Designing a nanobody against an Anaerobacillus Swt1-like HEPN domain protein

The target is the Swt1-like HEPN domain-containing protein from Anaerobacillus: MNEKELEYMKSAYGMLYEIEVKLDRMIVANLTKKYGYTWLLQRYETKTALHTRISYFVRYPNTLPHFTEDQIKLLYKLPNIRNKIAHAVLIDESEYKQIEKCYRLVKRQPIRKRERKSLIS

The starting nanobody, numbered sequentially rather than by an antibody scheme: QVQLQESGGGLVQAGGSLRLSCAASGSTLRNSVMGWYRQAPGKEREFVAGIISELYTLYADSVKGRFTISRDNAKNTVYLQMNSLKPEDTAVYYCAVAINGEIPDDYIPPSEMEYWGQGTQVTVSS

Structure prediction before any mutation:
Amino acid sequence: MNEKELEYMKSAYGMLYEIEVKLDRMIVANLTKKYGYTWLLQRYETKTALHTRISYFVRYPNTLPHFTEDQIKLLYKLPNIRNKIAHAVLIDESEYKQIEKCYRLVKRQPIRKRERKSLIS
Amino acid sequence: QVQLQESGGGLVQAGGSLRLSCAASGSTLRNSVMGWYRQAPGKEREFVAGIISELYTLYADSVKGRFTISRDNAKNTVYLQMNSLKPEDTAVYYCAVAINGEIPDDYIPPSEMEYWGQGTQVTVSS
């Protein structure tokens, strides 16, 4: 693996790391708020697999920040790409672009789901 | 008020297949948790399968690999495809819905469900 390929893979891993950290923070913050910290500790491990983290956004559509069905399908492409990077397998340009798209998608989401409040309340 | 109408039950030989349908009226089910349950004579009602979207389904261990839950949003209908049926699958099958439900565990207790169908009999002969 040459220097350009190494930087390419480091950049891809960096984006994945930030995606995973932010998904984790979204899960912890919102489920703690709704169900309590003790409830969450019994059910959620911060080192859980990426596909399990993604499934929470399907299982808790009213509690976690919203992703559309197409966005969830896109996120579900990441676990295989993550496994390739973890085994130092060079990813192709299509896989890198999938990471970039997911990165932008996740980055723009708030950590906490916005409550429905009227400004005139 | 949601009304649930099950269909597709009947008598089938072991190894055969049936497809159950559950049509909902009175509300859209797009963001609802839907499930199938069954009750054999002298037994408690048990969870069979659940769905919140096409992207998340779950099954009782006894039916994994044989049964498939799915939904058709255009028809506001949920299905249970039952393959490789066994005499032990003989029961009344119930459709159930929880509006704005979530799936916090790896099964859905009947107590989590808000609306129930009347049930459809499935009989599997040896």

All structures and binding outcomes here are computed predictions, not measurements.

1. S53E+E54V+E102D is predicted to impair binding severely. In the starting binder, CDR3 Glu102 forms a salt bridge with target Lys34, hydrogen-bonds to Tyr35, Thr63 and the Asn62–Thr63 backbone, and rests against Tyr60 and Pro61. CDR2 Ser53 and Glu54 only graze the target. The variant has no reliable pose, so the cause is unclear.

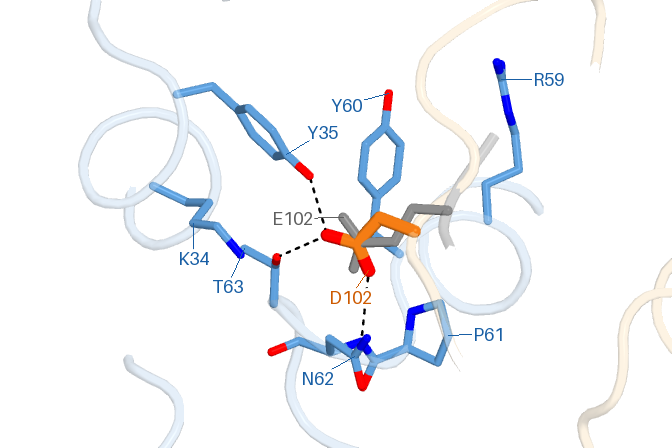
E102D, with the old side chain gray, the new one orange, and target residues including Lys34, Tyr35 and Thr63 blue. Only one of the repeated predictions is pictured each time, with dashes for its possible hydrogen bonds; the text goes by what most predictions agree on, which may be fewer bonds.

2. I52W+P104Y+D105E brings a large predicted loss. Beforehand, binder Ile52 touches target Pro61, binder Pro104 lies against target Trp39 and Tyr60, and binder Asp105 pairs with target Arg43. Every replacement is bigger, so crowding is plausible, though the variant cannot be placed confidently.

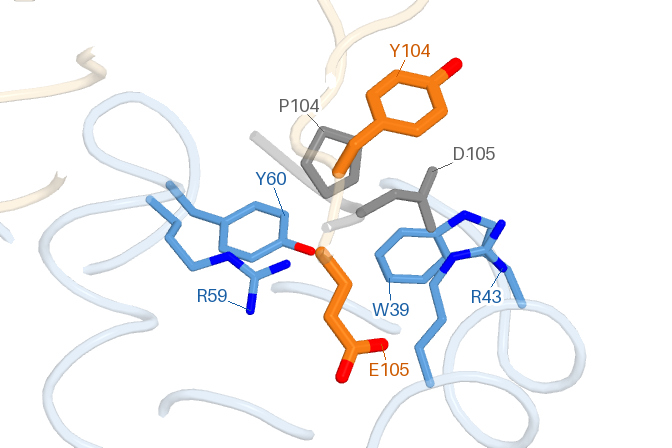
P104Y+D105E laid onto the earlier pose, beside target Trp39, Arg43 and Tyr60.

3. N31V+E54S is predicted to improve binding and becomes the current lead. Binder position 31, in CDR1, makes no steady contact either way. Binder Glu54 only brushes Glu69 on a target helix, whereas Ser54 hydrogen-bonds to it. Replacing a like charge with a small hydrogen-bond donor probably suits this acidic spot.

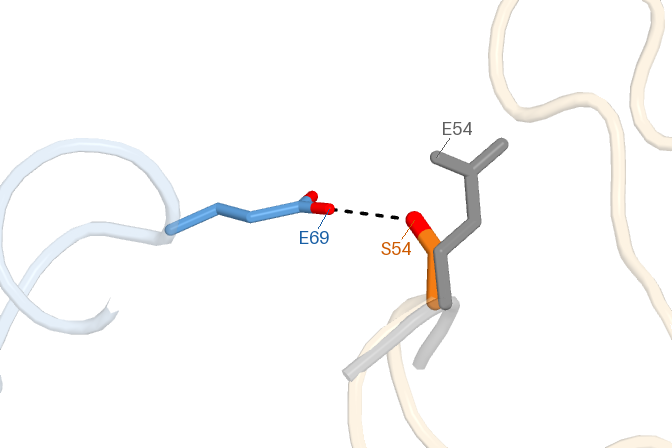
E54S beside target Glu69.

4. I52F+Y56H+I103T gives a large predicted loss. In the lead, binder Ile52 and Tyr56 both lean on target Val58 and Arg59, while binder Ile103 holds Arg59 through backbone hydrogen bonds. Reshaping these side chains may disturb the fit around the arginine, but no dependable pose emerges to show how.

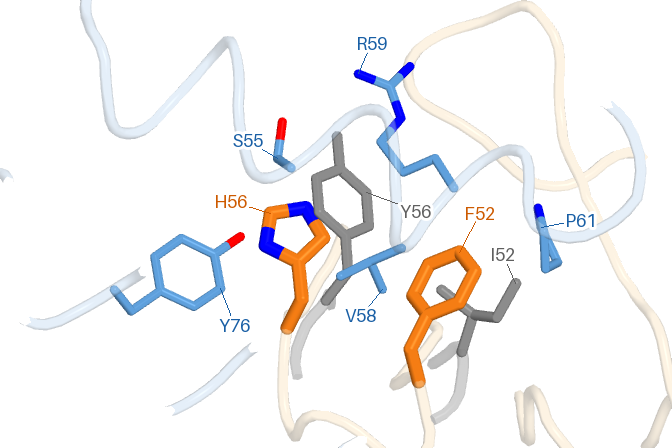
Y56H+I52F near target Ser55, Val58, Arg59 and Pro61.

5. R30K+L55M is predicted to impair binding. Binder Leu55 contacts target Val58, Glu69, Ile72 and Lys73, and methionine keeps only Glu69 and Ile72. The binder also loses the Ser54 hydrogen bond and Tyr56's contact with target Val58. Since binder position 30 has no steady contact, a poorer fit by the flexible methionine is the likelier cause.

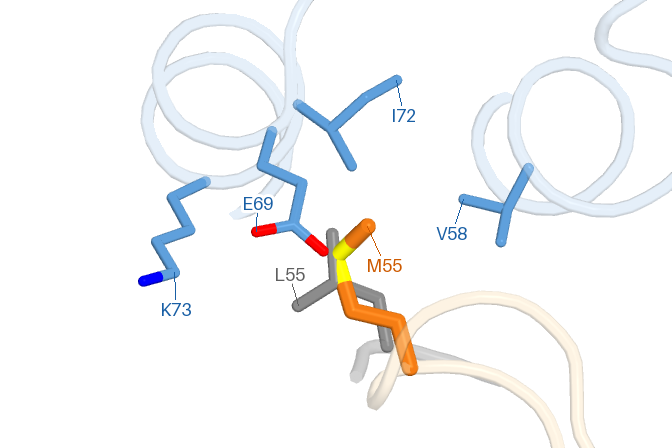
L55M among target Val58, Glu69, Ile72 and Lys73.

6. S53F+L55F+E102D yields a predicted gain, and all three changes carry forward. Binder Phe53 covers target Val58, Glu69 and Ile72, where serine made little contact, and binder Phe55 lies on target Ile72, Lys73 and now Tyr76. The shorter binder Asp102 gives up target Lys34 and Pro61 but keeps hydrogen bonds to Tyr35, Thr63 and the Asn62 backbone. Elsewhere in the binder, Tyr56 and the Asp105 backbone gain hydrogen bonds to target Arg59, while Ile52 and Asn100 lose contacts. Aromatic coverage of the helices may drive the gain, although no change is tested alone.

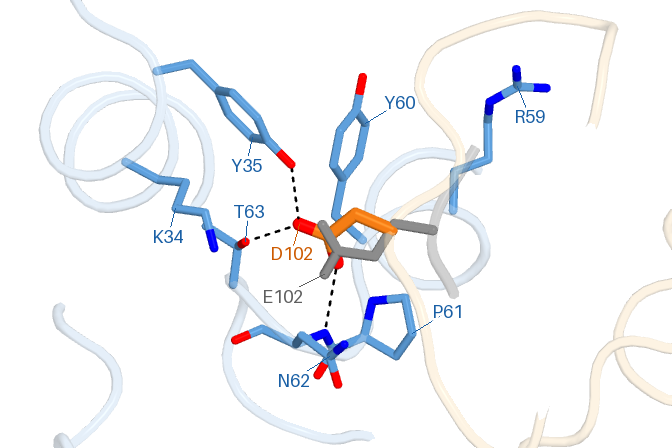
E102D with target Lys34, Tyr35, Asn62 and Thr63.

7. Y56H+D105N+D106A leads to a predicted loss. Binder His56 still touches target Val58 and Arg59 but lacks tyrosine's hydrogen bond to Arg59 and its contact with Ser55. That arginine also loses its salt bridge with binder Asp106 and hydrogen bonds to the binder backbone at 103 and 105. A looser hold on it is the likely explanation.

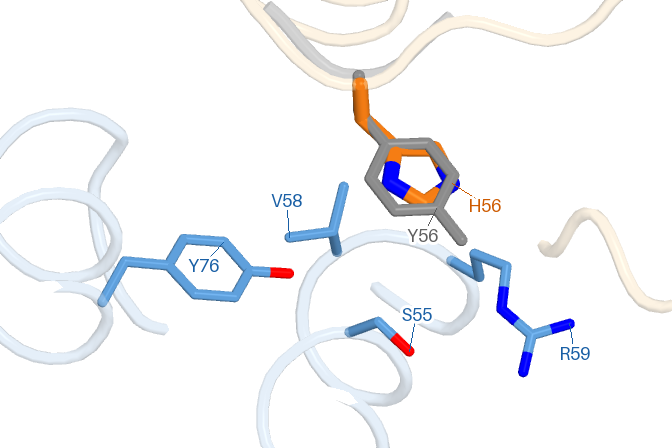
Y56H near target Ser55, Val58 and Arg59.

8. V31N leaves predicted binding essentially unchanged, and the lead keeps Val31. The restored asparagine just grazes target His66. This reversal suggests that the gain in round 3 comes mainly from binder Ser54.

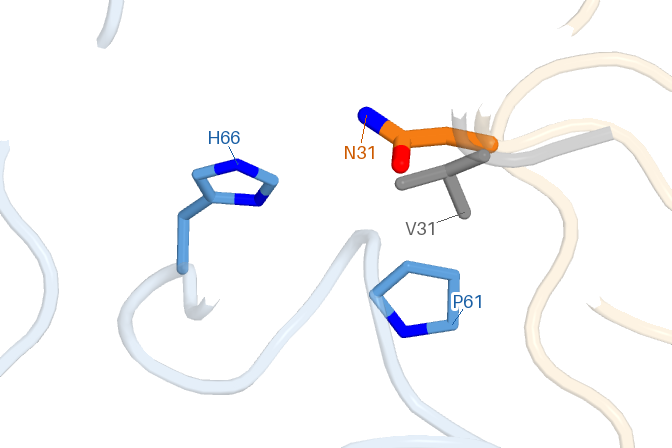
V31N near target Pro61 and His66.

9. R30V+S54P is predicted to impair binding sharply. Binder Arg30 has no steady partner, but Ser54 hydrogen-bonds to target Glu69 through both side chain and backbone. Proline has neither a hydroxyl nor a backbone NH, which could explain why no convincing pose is found.

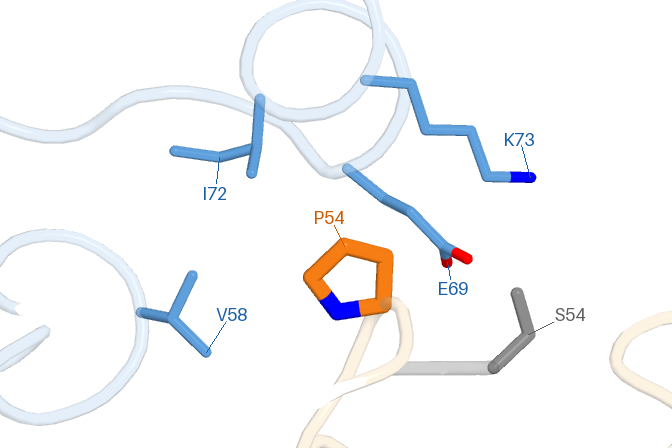
S54P laid onto the earlier pose, near target Glu69 and Lys73.

10. F53P+P104T+D106N causes a large predicted loss. The binder gives up the ring covering target Val58 and Ile72, the proline against target Tyr60, and the charge paired with target Arg59. Moving prolines may also reshape both loops. Without a reliable pose, these effects cannot be separated.

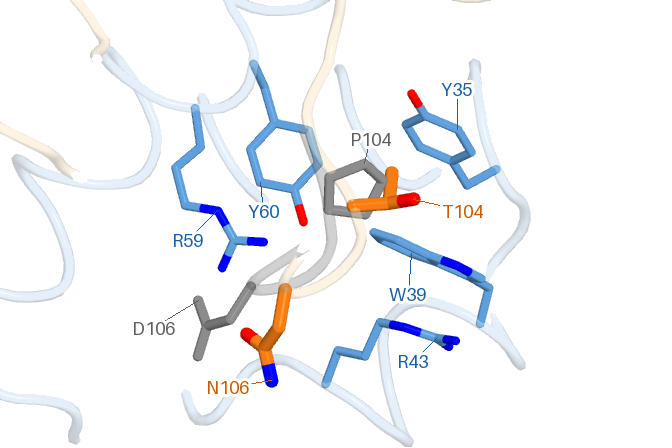
P104T+D106N near target Trp39, Arg59 and Tyr60.

11. With D102F+D105Y, predicted binding falls steeply. In the lead, binder Asp102 hydrogen-bonds to target Tyr35, Asn62 and Thr63, and the binder's Asp105 backbone engages target Arg59. Phenylalanine cannot replace a carboxylate's hydrogen bonds, and both rings may crowd the site, though the variant's placement is uncertain.

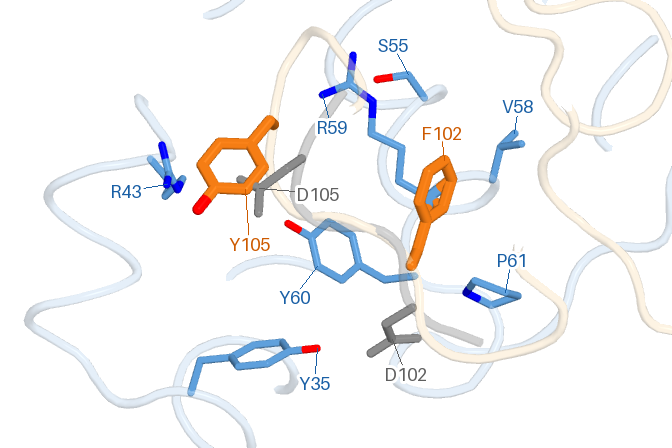
D102F+D105Y near target Tyr35, Arg43, Arg59 and Tyr60.

12. S54E+F55Y+L58K is predicted to impair binding greatly. On the binder, Glu54 returns an acid beside target Glu69, Tyr55 adds a hydroxyl to the ring facing target Ile72 and Tyr76, and Lys58 puts a positive charge where leucine skims target Arg59. Any of these might hurt, and there is no trustworthy pose to decide among them.

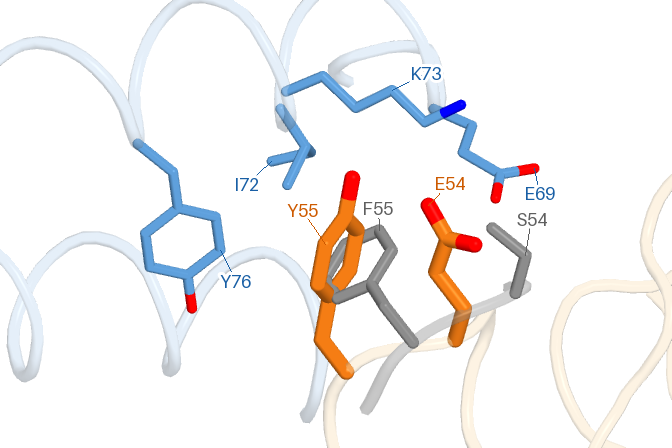
F55Y+S54E beside target Glu69, Ile72, Lys73 and Tyr76.

13. V31L+D102L+D106E produces a large predicted loss. Binder Leu102 is close to aspartate in size but cannot make its hydrogen bonds, while binder Glu106 lengthens the acid paired with target Arg59. No clear pose results. Together with round 11, this hints that binder position 102 needs polarity.

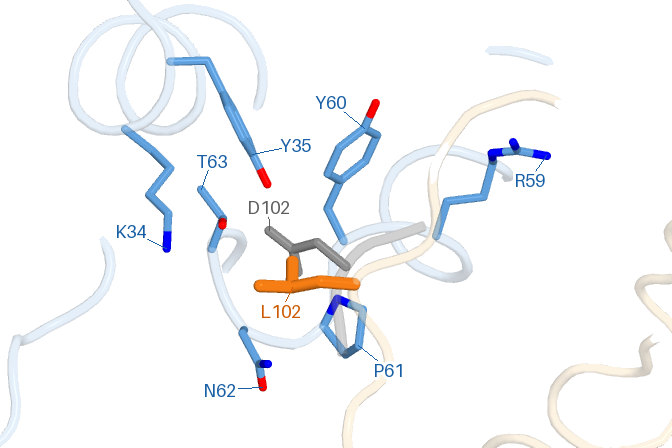
D102L laid onto the earlier pose, near target Tyr35, Asn62 and Thr63.

14. I52Y is predicted to impair binding. Binder Tyr52 keeps the contact with target Val58 and also reaches Arg59, but binder Tyr56 loses its hydrogen bond to that arginine. The larger ring may disturb its neighbour, a cost that a new backbone hydrogen bond from binder Pro104 to target Tyr60 apparently does not offset.

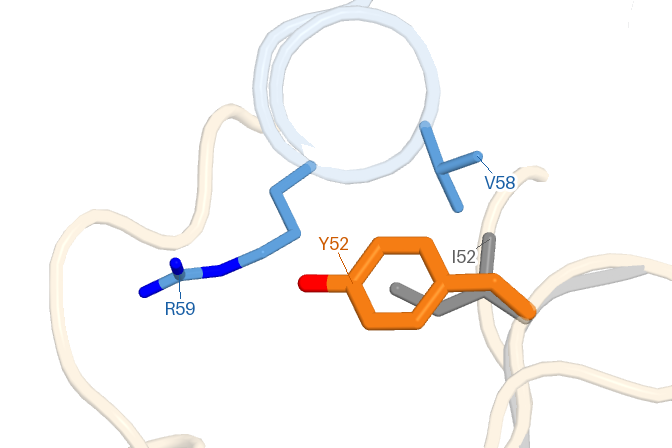
I52Y beside target Val58 and Arg59.

15. F55E+L58G results in a large predicted loss. Binder Phe55 lies against target Ile72, Lys73 and Tyr76, and glutamate probably suits that surface poorly despite the lysine's charge. Glycine at binder position 58 may also loosen CDR2. The variant has no well-defined pose to confirm either idea.

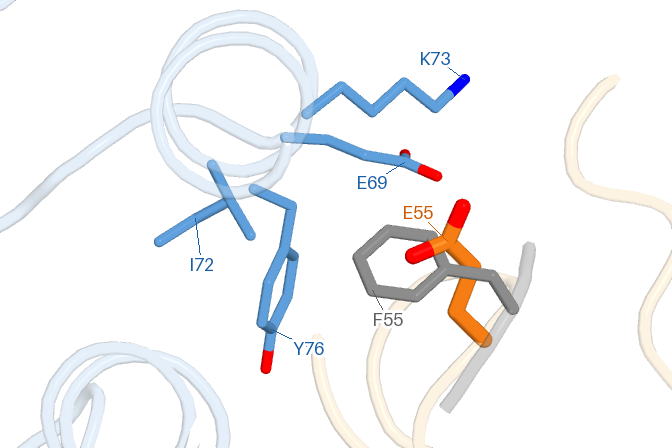
F55E near target Ile72, Lys73 and Tyr76.

16. I52V+F53Y+N100Y comes out as a predicted loss. Binder Val52 retains target Val58, but binder Tyr53 loses the contact with target Ile72. Binder Tyr100 gains packing against target Pro61 and His66, while binder Tyr56 and Asp105 lose hydrogen bonds to target Arg59. The added packing seems not to repay these losses.

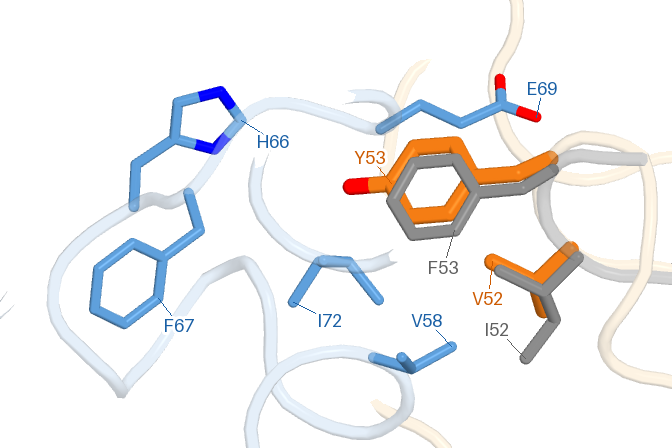
F53Y+I52V near target Val58, Glu69 and Ile72.

17. N100A is predicted to improve binding and joins the current lead. Binder Asn100 only brushes target Asn62, and alanine lightly touches both Pro61 and Asn62. Over in CDR2, binder Ser54 gains a hydrogen bond to target Lys73. The local contacts do not explain the gain, which may be indirect.

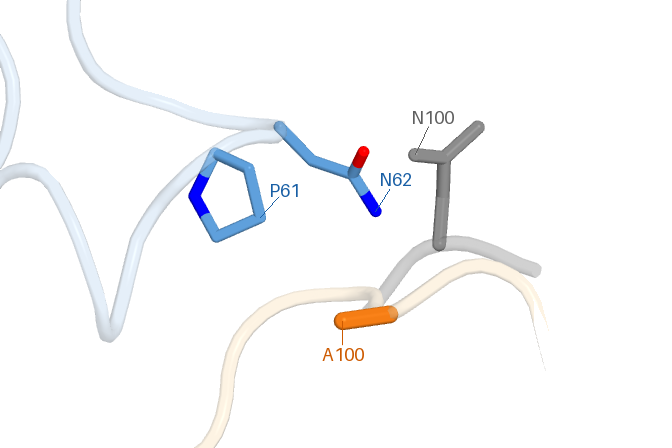
N100A beside target Pro61 and Asn62.

The best design overall carries N31V+S53F+E54S+L55F+N100A+E102D, with a confidently modelled interface and a large predicted gain over the start: QVQLQESGGGLVQAGGSLRLSCAASGSTLRVSVMGWYRQAPGKEREFVAGIIFSFYTLYADSVKGRFTISRDNAKNTVYLQMNSLKPEDTAVYYCAVAIAGDIPDDYIPPSEMEYWGQGTQVTVSS

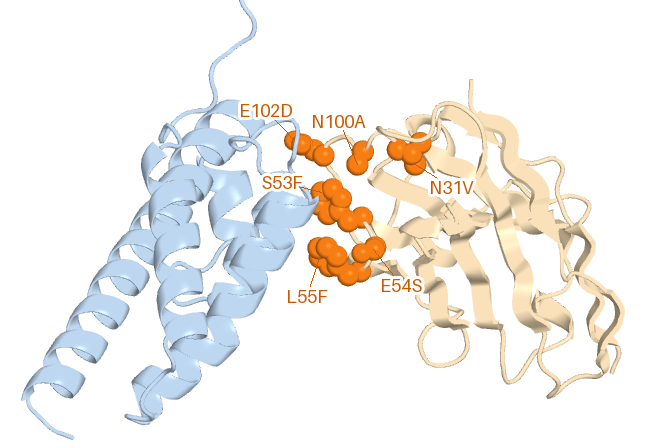
The final complex, with the target pale blue, the binder pale orange, and side chains that differ from the start as orange spheres.

The predictions favor a binder whose CDR2 covers the target helices with nonpolar side chains: Ile52 and Phe53 against target Val58, and Phe55 against target Ile72, Lys73 and Tyr76. Between the rings, they favor a small polar residue, Ser54, hydrogen-bonded to target Glu69 and Lys73.

Target Arg59 appears to be the polar hub, held by the binder's Tyr56, Asp106 and backbone at 103 and 105. The modelled CDR3 also uses an acid at 102 for target Tyr35, Asn62 and Thr63, Pro104 against target Tyr60, and Asp105 opposite target Arg43. Alanine is preferred to asparagine at binder position 100, while valine and asparagine serve about equally at 31.

On the binder, the predictions argue against aromatic bulk at 52, proline or acid at 54, methionine or acid at 55, nonpolar residues at 102, and changes that strip hydrogen bonds from target Arg59. Apart from tyrosine at 52, these cautions are inferred from changes made in combination.